# Supplementary Note: Sequential Replacements in a Minibinder Against a Cyanobacterial PIN Domain

## The site and the parent design

An arginine was the most distinctive residue of this site: a positive charge on a helix, beside a largely greasy surface of leucines, phenylalanines and a proline. It belonged to a PIN domain-containing protein from Cyanophyceae; PIN domains are best known as nucleases that cut RNA. The binder was a 67-residue helical minibinder. Structures and binding outcomes alike came from computational prediction; none was measured.

Target sequence: MKTVFADTGFWIALLNPKDRWHRKSLTLYQSLEAQQVRVITSEMVLTELLNFFSKFHSFARKEVALRVQQMKQHPNVTVIPQNTKQFDLALELYLQREDKQWSLTDCCSFLIMKELDITTALAHDKHFIQAGFQNLLNDE

Starting binder sequence: MEEVLERLISRLKKKYKGSWEDFEPFRTLWGIKDFSELVSALAFFMEMFDDDDEEDLELLEELLEEA

Modelled complex:
Amino acid sequence: MKTVFADTGFWIALLNPKDRWHRKSLTLYQSLEAQQVRVITSEMVLTELLNFFSKFHSFARKEVALRVQQMKQHPNVTVIPQNTKQFDLALELYLQREDKQWSLTDCCSFLIMKELDITTALAHDKHFIQAGFQNLLNDE
Amino acid sequence: MEEVLERLISRLKKKYKGSWEDFEPFRTLWGIKDFSELVSALAFFMEMFDDDDEEDLELLEELLEEA
């Protein structure tokens, strides 16, 4: 079974009709759904997503929250719950890679991908490339 | 009520042509089928594009009262 990791930038692109990646995200996700590809994401990623939309008015905030609830119920989507062990390991990676500008969320995402042998991300963030992964959202 | 919905949709289609083409795939992806969810999604779309047109807002308000 094919499995991919979905980053915050992908979810924002999927939900925000003004995002430059919006159409590509819709097309890509619909294709992956048709192929029954497993999508892994994390509560830390969903926290970033919800925080991004927190500055908008009530309709956007409500709509995004409803879509997050729907993601958690979707058979092809697995949301990895946050826990202290993940946080501490991500913080260790954060400290170790003084040469990178990786967020704690990036570090958590990379460790989940490594643990689950996932090499491909639904992402356009260069940090995934730097960490040795492949991005599905790219300028072709 | 169908007339109100059709009128708002027609106005948004004209105003946001390219972005509107993505709205149907968006609805399909998220399974937005019932009236209440559709009205909510239209409200979200209007908010993201800062649609403050008085007629658009009046039409939306009527739909929200029914949702």

The arginine was target Arg23. In the starting model, the binder's Glu21 and Asp22 formed salt bridges with it, and the backbone of Gly18 hydrogen-bonded to it. Further along binder helix 2, Phe26, Leu29 and Trp30 covered target Leu14, Leu15 and their neighbors. Helix 3 supplied Ala43, Phe44, Phe45, Glu47, Met48 and Phe49, which met target Pro17, Lys18 and the stretch from Phe53 to Glu63. Each mutant below was compared with the parent, meaning the best design at that point.

## E47K

Glu47, on binder helix 3, was replaced by lysine. The glutamate side chain had hydrogen-bonded to the target backbone at His57, Phe59 and Ala60, and had packed against His57 and Ala60.

As for E47K, the binder was predicted to end up binding far worse, and the parent was retained. The lysine could not be placed reliably in the model. The likely reason was loss of the acidic group that had engaged the target backbone.

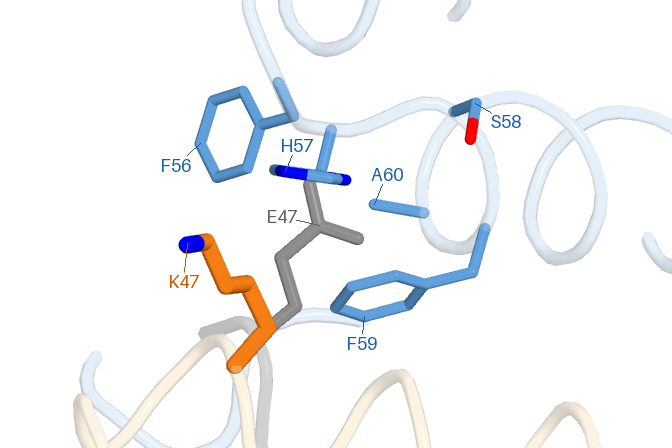
Close-up of E47K with target residues Phe56, His57, Ser58, Phe59 and Ala60; the old side chain is gray, the new one orange and the target blue. Dashes in these pictures mark polar contacts in a single prediction; the discussion ignores those that don't recur across predictions.

## E47R

The same glutamate, with the same backbone hydrogen bonds, was replaced by arginine, which is longer than lysine and also positively charged.

With E47R engineered into the binder, the target was predicted to find it a far looser partner. The parent stayed in place. The arginine also lacked a dependable modelled position, and loss of the acid again offered the simplest explanation.

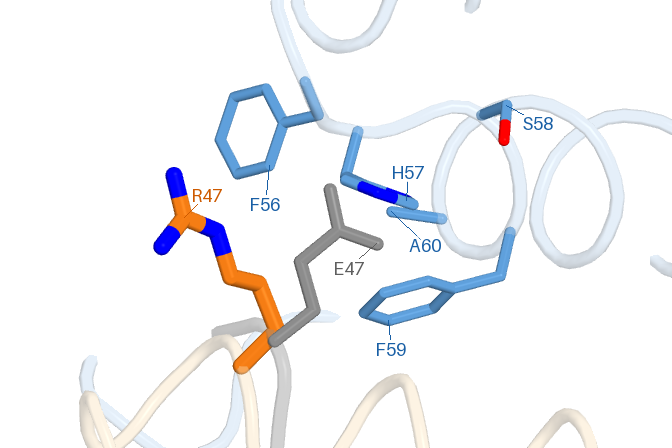
Close-up of E47R with target residues Phe56, His57, Ser58, Phe59 and Ala60.

## D22E

Asp22, on binder helix 2, was replaced by glutamate, which keeps the charge but is longer. The aspartate had packed against target His22 and Arg23 and formed a salt bridge with Arg23.

Introducing D22E was predicted to lower binding to the target, and the parent was kept. Glu22 retained the salt bridge and both packing contacts, and added target Leu26. Elsewhere, the hydrogen bonds from Gly18 to Arg23 and from Ser40 to target Glu63 disappeared. The longer side chain may have fitted less well here, although its own contacts did not show a loss.

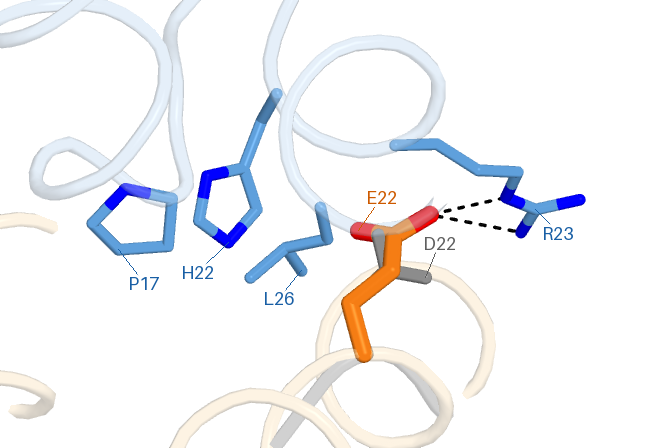
Close-up of D22E with target residues Pro17, His22, Arg23 and Leu26.

## F49V

Phe49, near the end of binder helix 3, was replaced by valine. The phenylalanine had packed against target Pro17 and Lys18.

As for F49V, the binder was predicted to end up binding far worse; the parent was unchanged. Val49 made only marginal contact with Pro17 and Lys18, probably because it was too small to cover them. New contacts from Asp22 to target Leu26 and from Met48 to target Asn16 did not offset this in the prediction.

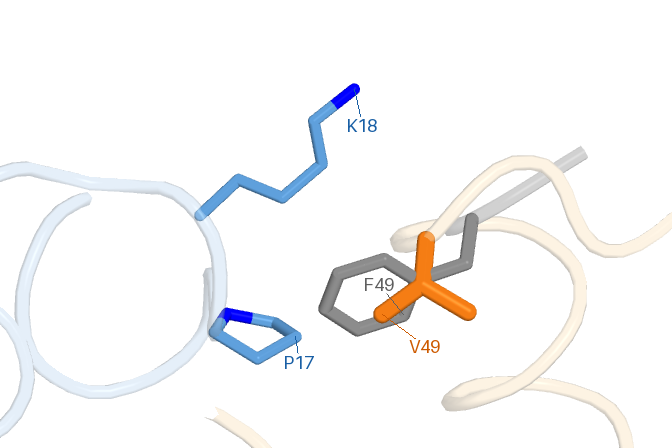
Close-up of F49V with target residues Pro17 and Lys18.

## F45E

Phe45, on binder helix 3, was replaced by glutamate. Its aromatic ring had packed against target Pro17.

With F45E engineered into the binder, the target was predicted to find it a far looser partner, so the parent was retained. The glutamate had no reliable placement. Loss of the aromatic surface facing a proline was the probable cause.

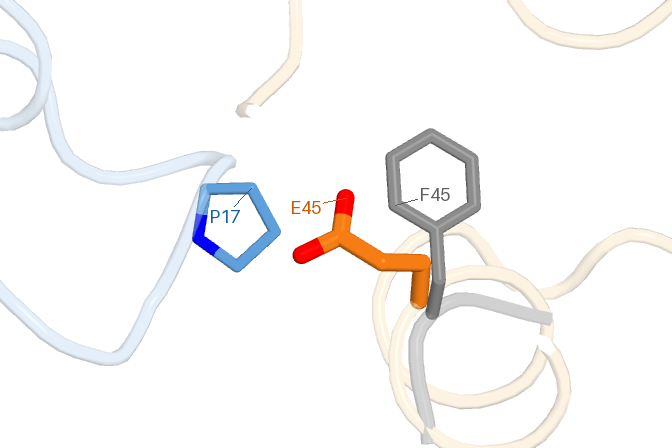
Close-up of F45E with target residue Pro17.

## E47P

Glu47 was replaced once more, this time by proline, which is uncharged and cannot reproduce the glutamate's side-chain hydrogen bonds to the backbone of target His57, Phe59 and Ala60.

Introducing E47P was predicted to lower binding to the target greatly, and the parent remained. The proline's position was not resolved with confidence. As with lysine and arginine, the acidic side chain was gone, which could account for the result.

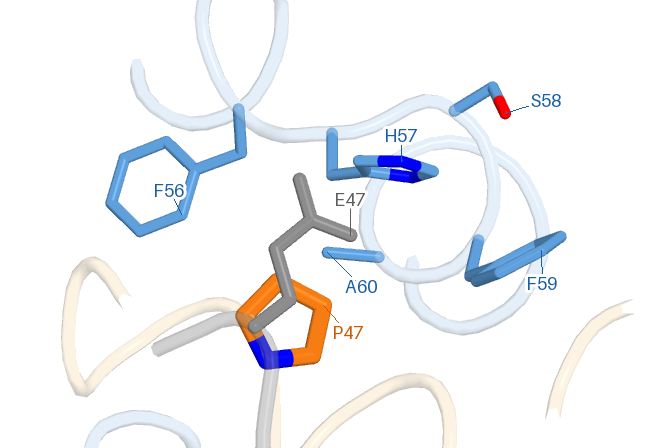
Close-up of E47P with target residues Phe56, His57, Ser58, Phe59 and Ala60.

## W30F + F49M

Two replacements were made together. Trp30, on binder helix 2, had packed against target Leu14, Leu15, Arg67, Gln70 and Met71, while its backbone hydrogen-bonded to Gln70. It became phenylalanine. Phe49, which had packed against target Pro17 and Lys18, became methionine.

As for W30F + F49M, the binder was predicted to end up binding better, and this mutant became the parent. Phe30 kept Leu14, Leu15, Arg67 and the backbone hydrogen bond, but no longer packed against Gln70 or Met71. Met49 still covered Pro17 and Lys18, and Met48 gained target Asn16. Smaller, still nonpolar side chains may have suited the surface, but the two effects could not be separated.

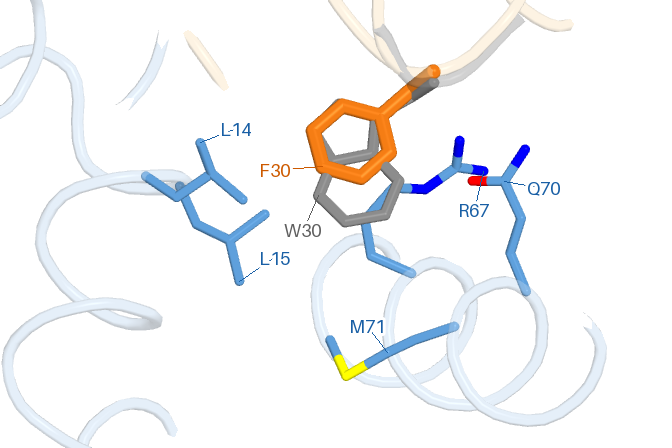
Close-up of W30F, from the W30F + F49M mutant, with target residues Leu14, Leu15, Arg67, Gln70 and Met71.

## L64I

Leu64, on binder helix 4, was replaced by isoleucine. The leucine had packed against target Phe59.

With L64I engineered into the binder, the target was predicted to find it an essentially unchanged partner, and the parent was kept. Ile64 still packed against Phe59, as might be expected from a side chain of equal size and similar greasiness.

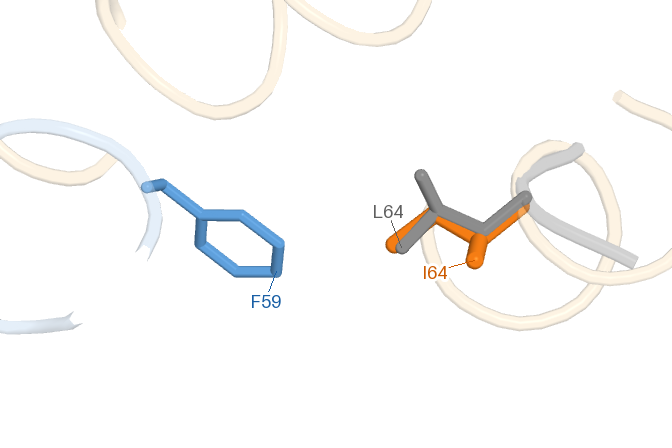
Close-up of L64I with target residue Phe59.

## L29V

Leu29, on binder helix 2, was replaced by the smaller valine. The leucine had packed against target Leu14 and Tyr29.

Introducing L29V was predicted to raise binding to the target, and the mutant became the parent. Val29 kept both contacts and added target Leu26 and Gln30. The binder's Pro25 now packed against Leu26, and the backbone of Met48 hydrogen-bonded to target Lys18. The smaller side chain may have allowed a closer fit.

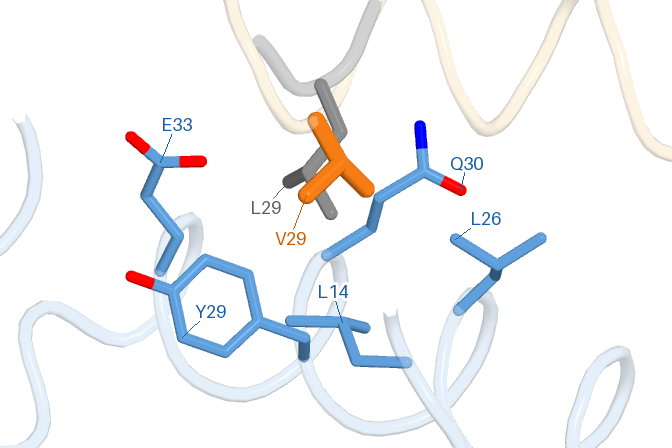
Close-up of L29V with target residues Leu14, Leu26, Tyr29, Gln30 and Glu33.

## M49I

Met49, by now part of the parent, was replaced by isoleucine. The methionine had packed against target Pro17 and Lys18.

As for M49I, the binder was predicted to end up binding worse, and the parent stayed. Ile49 touched Lys18 but not Pro17. The Met48 backbone hydrogen bond and the Asp50 salt bridge, both to Lys18, were also lost. Like valine before it, the branched side chain probably covered this patch less fully.

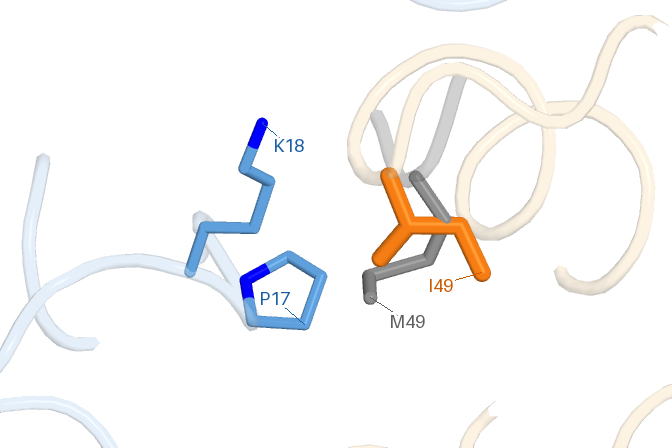
Close-up of M49I with target residues Pro17 and Lys18.

## F44Y + L60F

Two replacements were again combined. Phe44, on helix 3, had packed against target Leu15, Ala60 and Glu63, and became tyrosine. Leu60, on helix 4, had packed against target Phe59, and became phenylalanine.

With F44Y + L60F engineered into the binder, the target was predicted to find it a far looser partner; the parent was retained. Neither new side chain was placed confidently. An added hydroxyl at position 44 or added bulk at position 60 could have been at fault, and the pair did not show which.

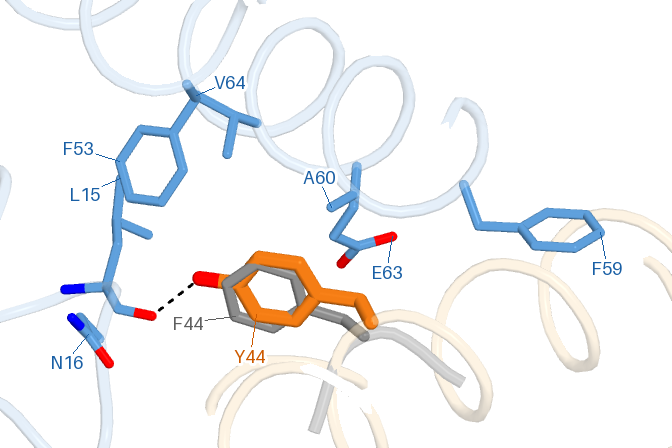
Close-up of F44Y, from the F44Y + L60F mutant, with target residues Leu15, Asn16, Phe53, Phe59, Ala60, Glu63 and Val64.

## A43Y

Ala43, on binder helix 3, was replaced by tyrosine. The small alanine had packed against target Phe59.

Introducing A43Y was predicted to lower binding to the target greatly, and the parent was kept. Tyr43 still packed against Phe59, and Phe44 gained target Val64. However, the hydrogen bonds from Ser40 to Glu63 and from Glu47 to the Phe59 backbone were lost. The tyrosine's bulk had probably disturbed its surroundings.

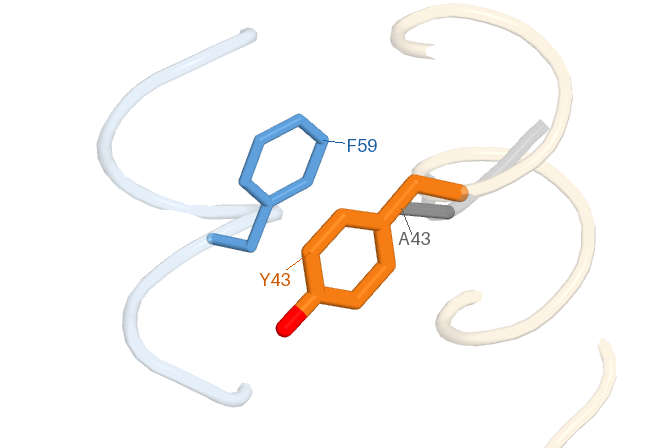
Close-up of A43Y with target residue Phe59.

## E21Y + D22H

The neighboring acids on binder helix 2 were replaced together: Glu21 by tyrosine and Asp22 by histidine. Both had formed salt bridges with target Arg23, and Asp22 had also packed against His22 and Arg23.

As for E21Y + D22H, the binder was predicted to end up binding far worse, and the parent was unchanged. Neither replacement had a trustworthy position. Removing both negative charges facing Arg23 was the likely reason, though the share of each was unknown.

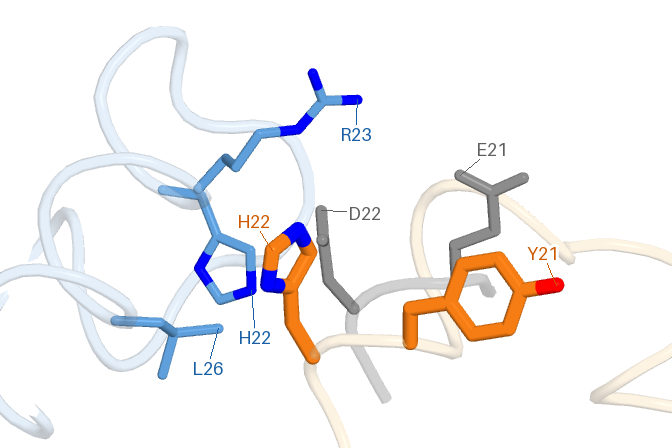
Close-up of E21Y + D22H with target residues His22, Arg23 and Leu26.

## F26Y

Phe26, on binder helix 2, was replaced by tyrosine, which adds a hydroxyl to the ring. The phenylalanine had packed against target Leu15 and Leu26.

With F26Y engineered into the binder, the target was predicted to find it a tighter partner, and the mutant became the parent. Tyr26 kept Leu15, lost Leu26 and hydrogen-bonded to target Glu63. Phe30 gained Gln70, Glu37 formed a salt bridge with Arg67, and Phe44 gained Phe53. Two contacts were lost: Glu47 with the Phe59 backbone, and Met48 with Asn16. The new polar contact with Glu63 plausibly helped.

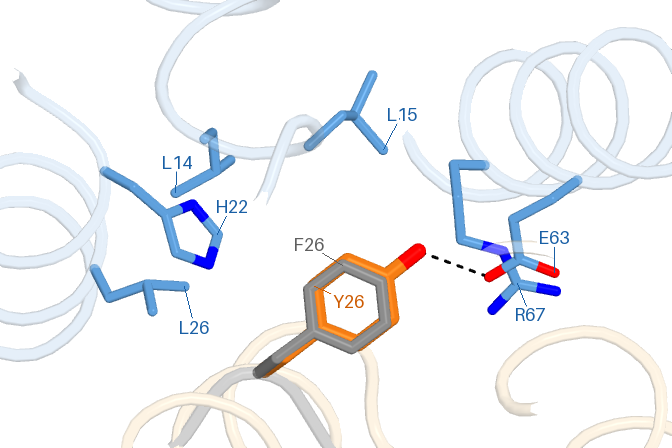
Close-up of F26Y with target residues Leu14, Leu15, His22, Leu26, Glu63 and Arg67.

## P25L

Pro25, on binder helix 2, was replaced by leucine. The proline had packed against target Leu26.

Introducing P25L was predicted to leave binding to the target nearly intact, and the parent was kept. Leu25 still met Leu26, as another nonpolar side chain might. Tyr26 gained Leu26 and Glu47 regained the Phe59 backbone, while Val29 lost Leu14 and Gln30, and Glu37 lost its salt bridge with Arg67.

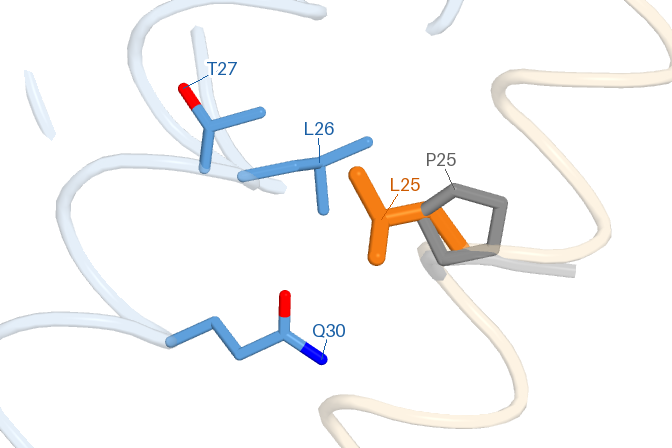
Close-up of P25L with target residues Leu26, Thr27 and Gln30.

## D50E

Asp50, in a binder loop, was replaced by glutamate. The aspartate had formed a salt bridge with target Lys18.

As for D50E, the binder was predicted to end up binding about as well as before, and the parent was retained. Glu50 made little contact with Lys18 despite its unchanged charge. The salt bridge may therefore have contributed little to the predicted binding.

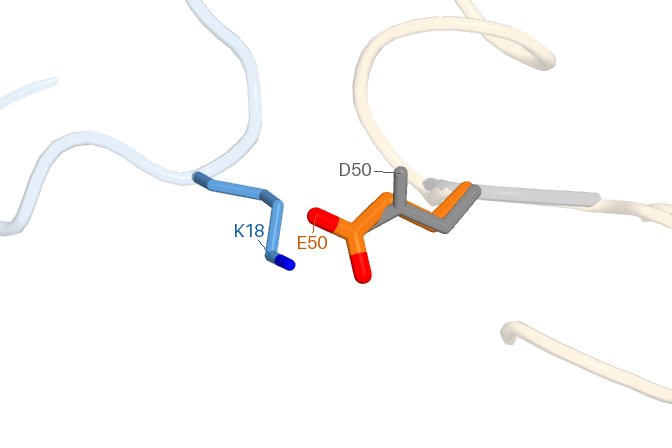
Close-up of D50E with target residue Lys18.

## F44H

Phe44 was replaced alone this time, by histidine. In the current parent it had packed against target Leu15, Phe53, Ala60, Glu63 and Val64.

With F44H engineered into the binder, the target was predicted to find it a looser partner, and the parent stayed. His44 hydrogen-bonded to the Leu15 backbone and kept Ala60 and Glu63, but lost its packing against Leu15, Phe53 and Val64. Glu47 regained the Phe59 backbone and Met48 regained Asn16. A more polar ring was probably a poorer match for this mostly nonpolar pocket.

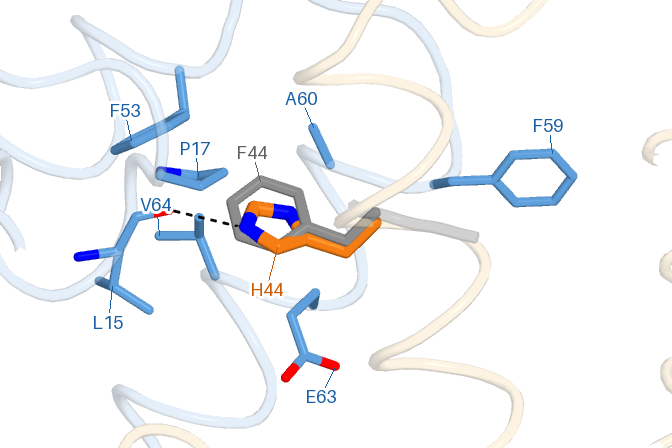
Close-up of F44H with target residues Leu15, Pro17, Phe53, Phe59, Ala60, Glu63 and Val64.

## F45I

Phe45, still packed against target Pro17, was replaced by isoleucine, which is greasy but not aromatic.

Introducing F45I was predicted to lower binding to the target greatly, and the parent was kept. Ile45 held no lasting contact with the target. Phe44 gained Pro17 but lost Val64, Tyr26 gained Leu26, and Glu47 regained the Phe59 backbone. Since glutamate had also failed to replace the ring in the predictions, aromaticity appeared to matter here.

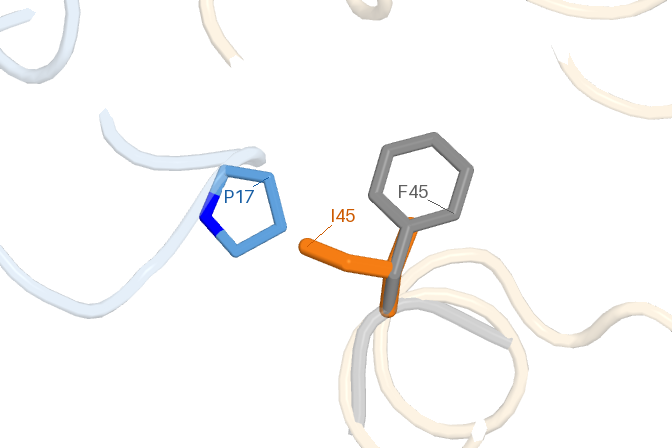
Close-up of F45I with target residue Pro17.

## The final design

The best design carried W30F + F49M, L29V and F26Y. It was predicted to bind far better than the starting design, with a confidently modelled interface.

Final binder sequence: MEEVLERLISRLKKKYKGSWEDFEPYRTVFGIKDFSELVSALAFFMEMMDDDDEEDLELLEELLEEA

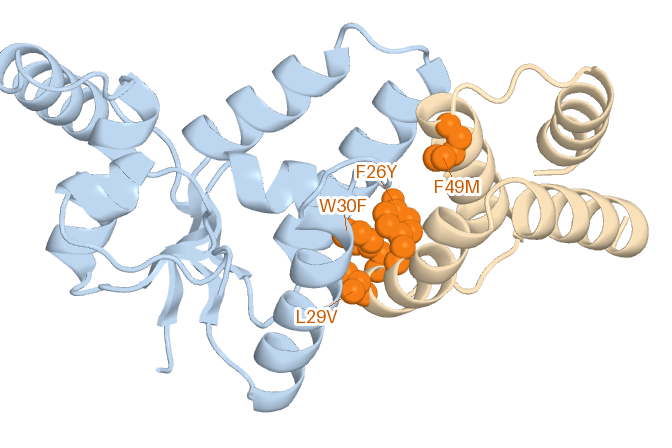
The whole final complex, with the target pale blue, the binder pale orange and the side chains that differ from the start shown as orange spheres.

## What this target wants from a binder

The predictions favored an acidic side chain at binder position 47, where glutamate engaged the target backbone around His57 to Ala60; lysine, arginine and proline were all predicted to fare far worse. They also favored acids at 21 and 22 facing target Arg23. Aspartate did better than glutamate at 22 in the predictions, but the two positions were otherwise replaced only together.

Position 45 called for an aromatic ring against target Pro17, since neither a charged nor a branched nonpolar side chain sufficed in the models. Position 44 favored phenylalanine: histidine weakened predicted binding, while the tyrosine result was clouded by L60F. At 49, a side chain able to cover both Pro17 and Lys18 was favored. Methionine did so in the best design, although its benefit was never separated from that of W30F, and valine and isoleucine fell short.

On helix 2, valine was favored at 29 and tyrosine at 26, where it could reach target Glu63. Phenylalanine at 30 was part of a pair predicted to bind better, but it was never tested alone. Position 43 appeared to need a small residue. Positions 25, 50 and 64 tolerated the single replacement tried at each.

The predictions thus advised against positive charge at 47, loss of the ring at 45, bulk at 43, and removal of the acids facing Arg23.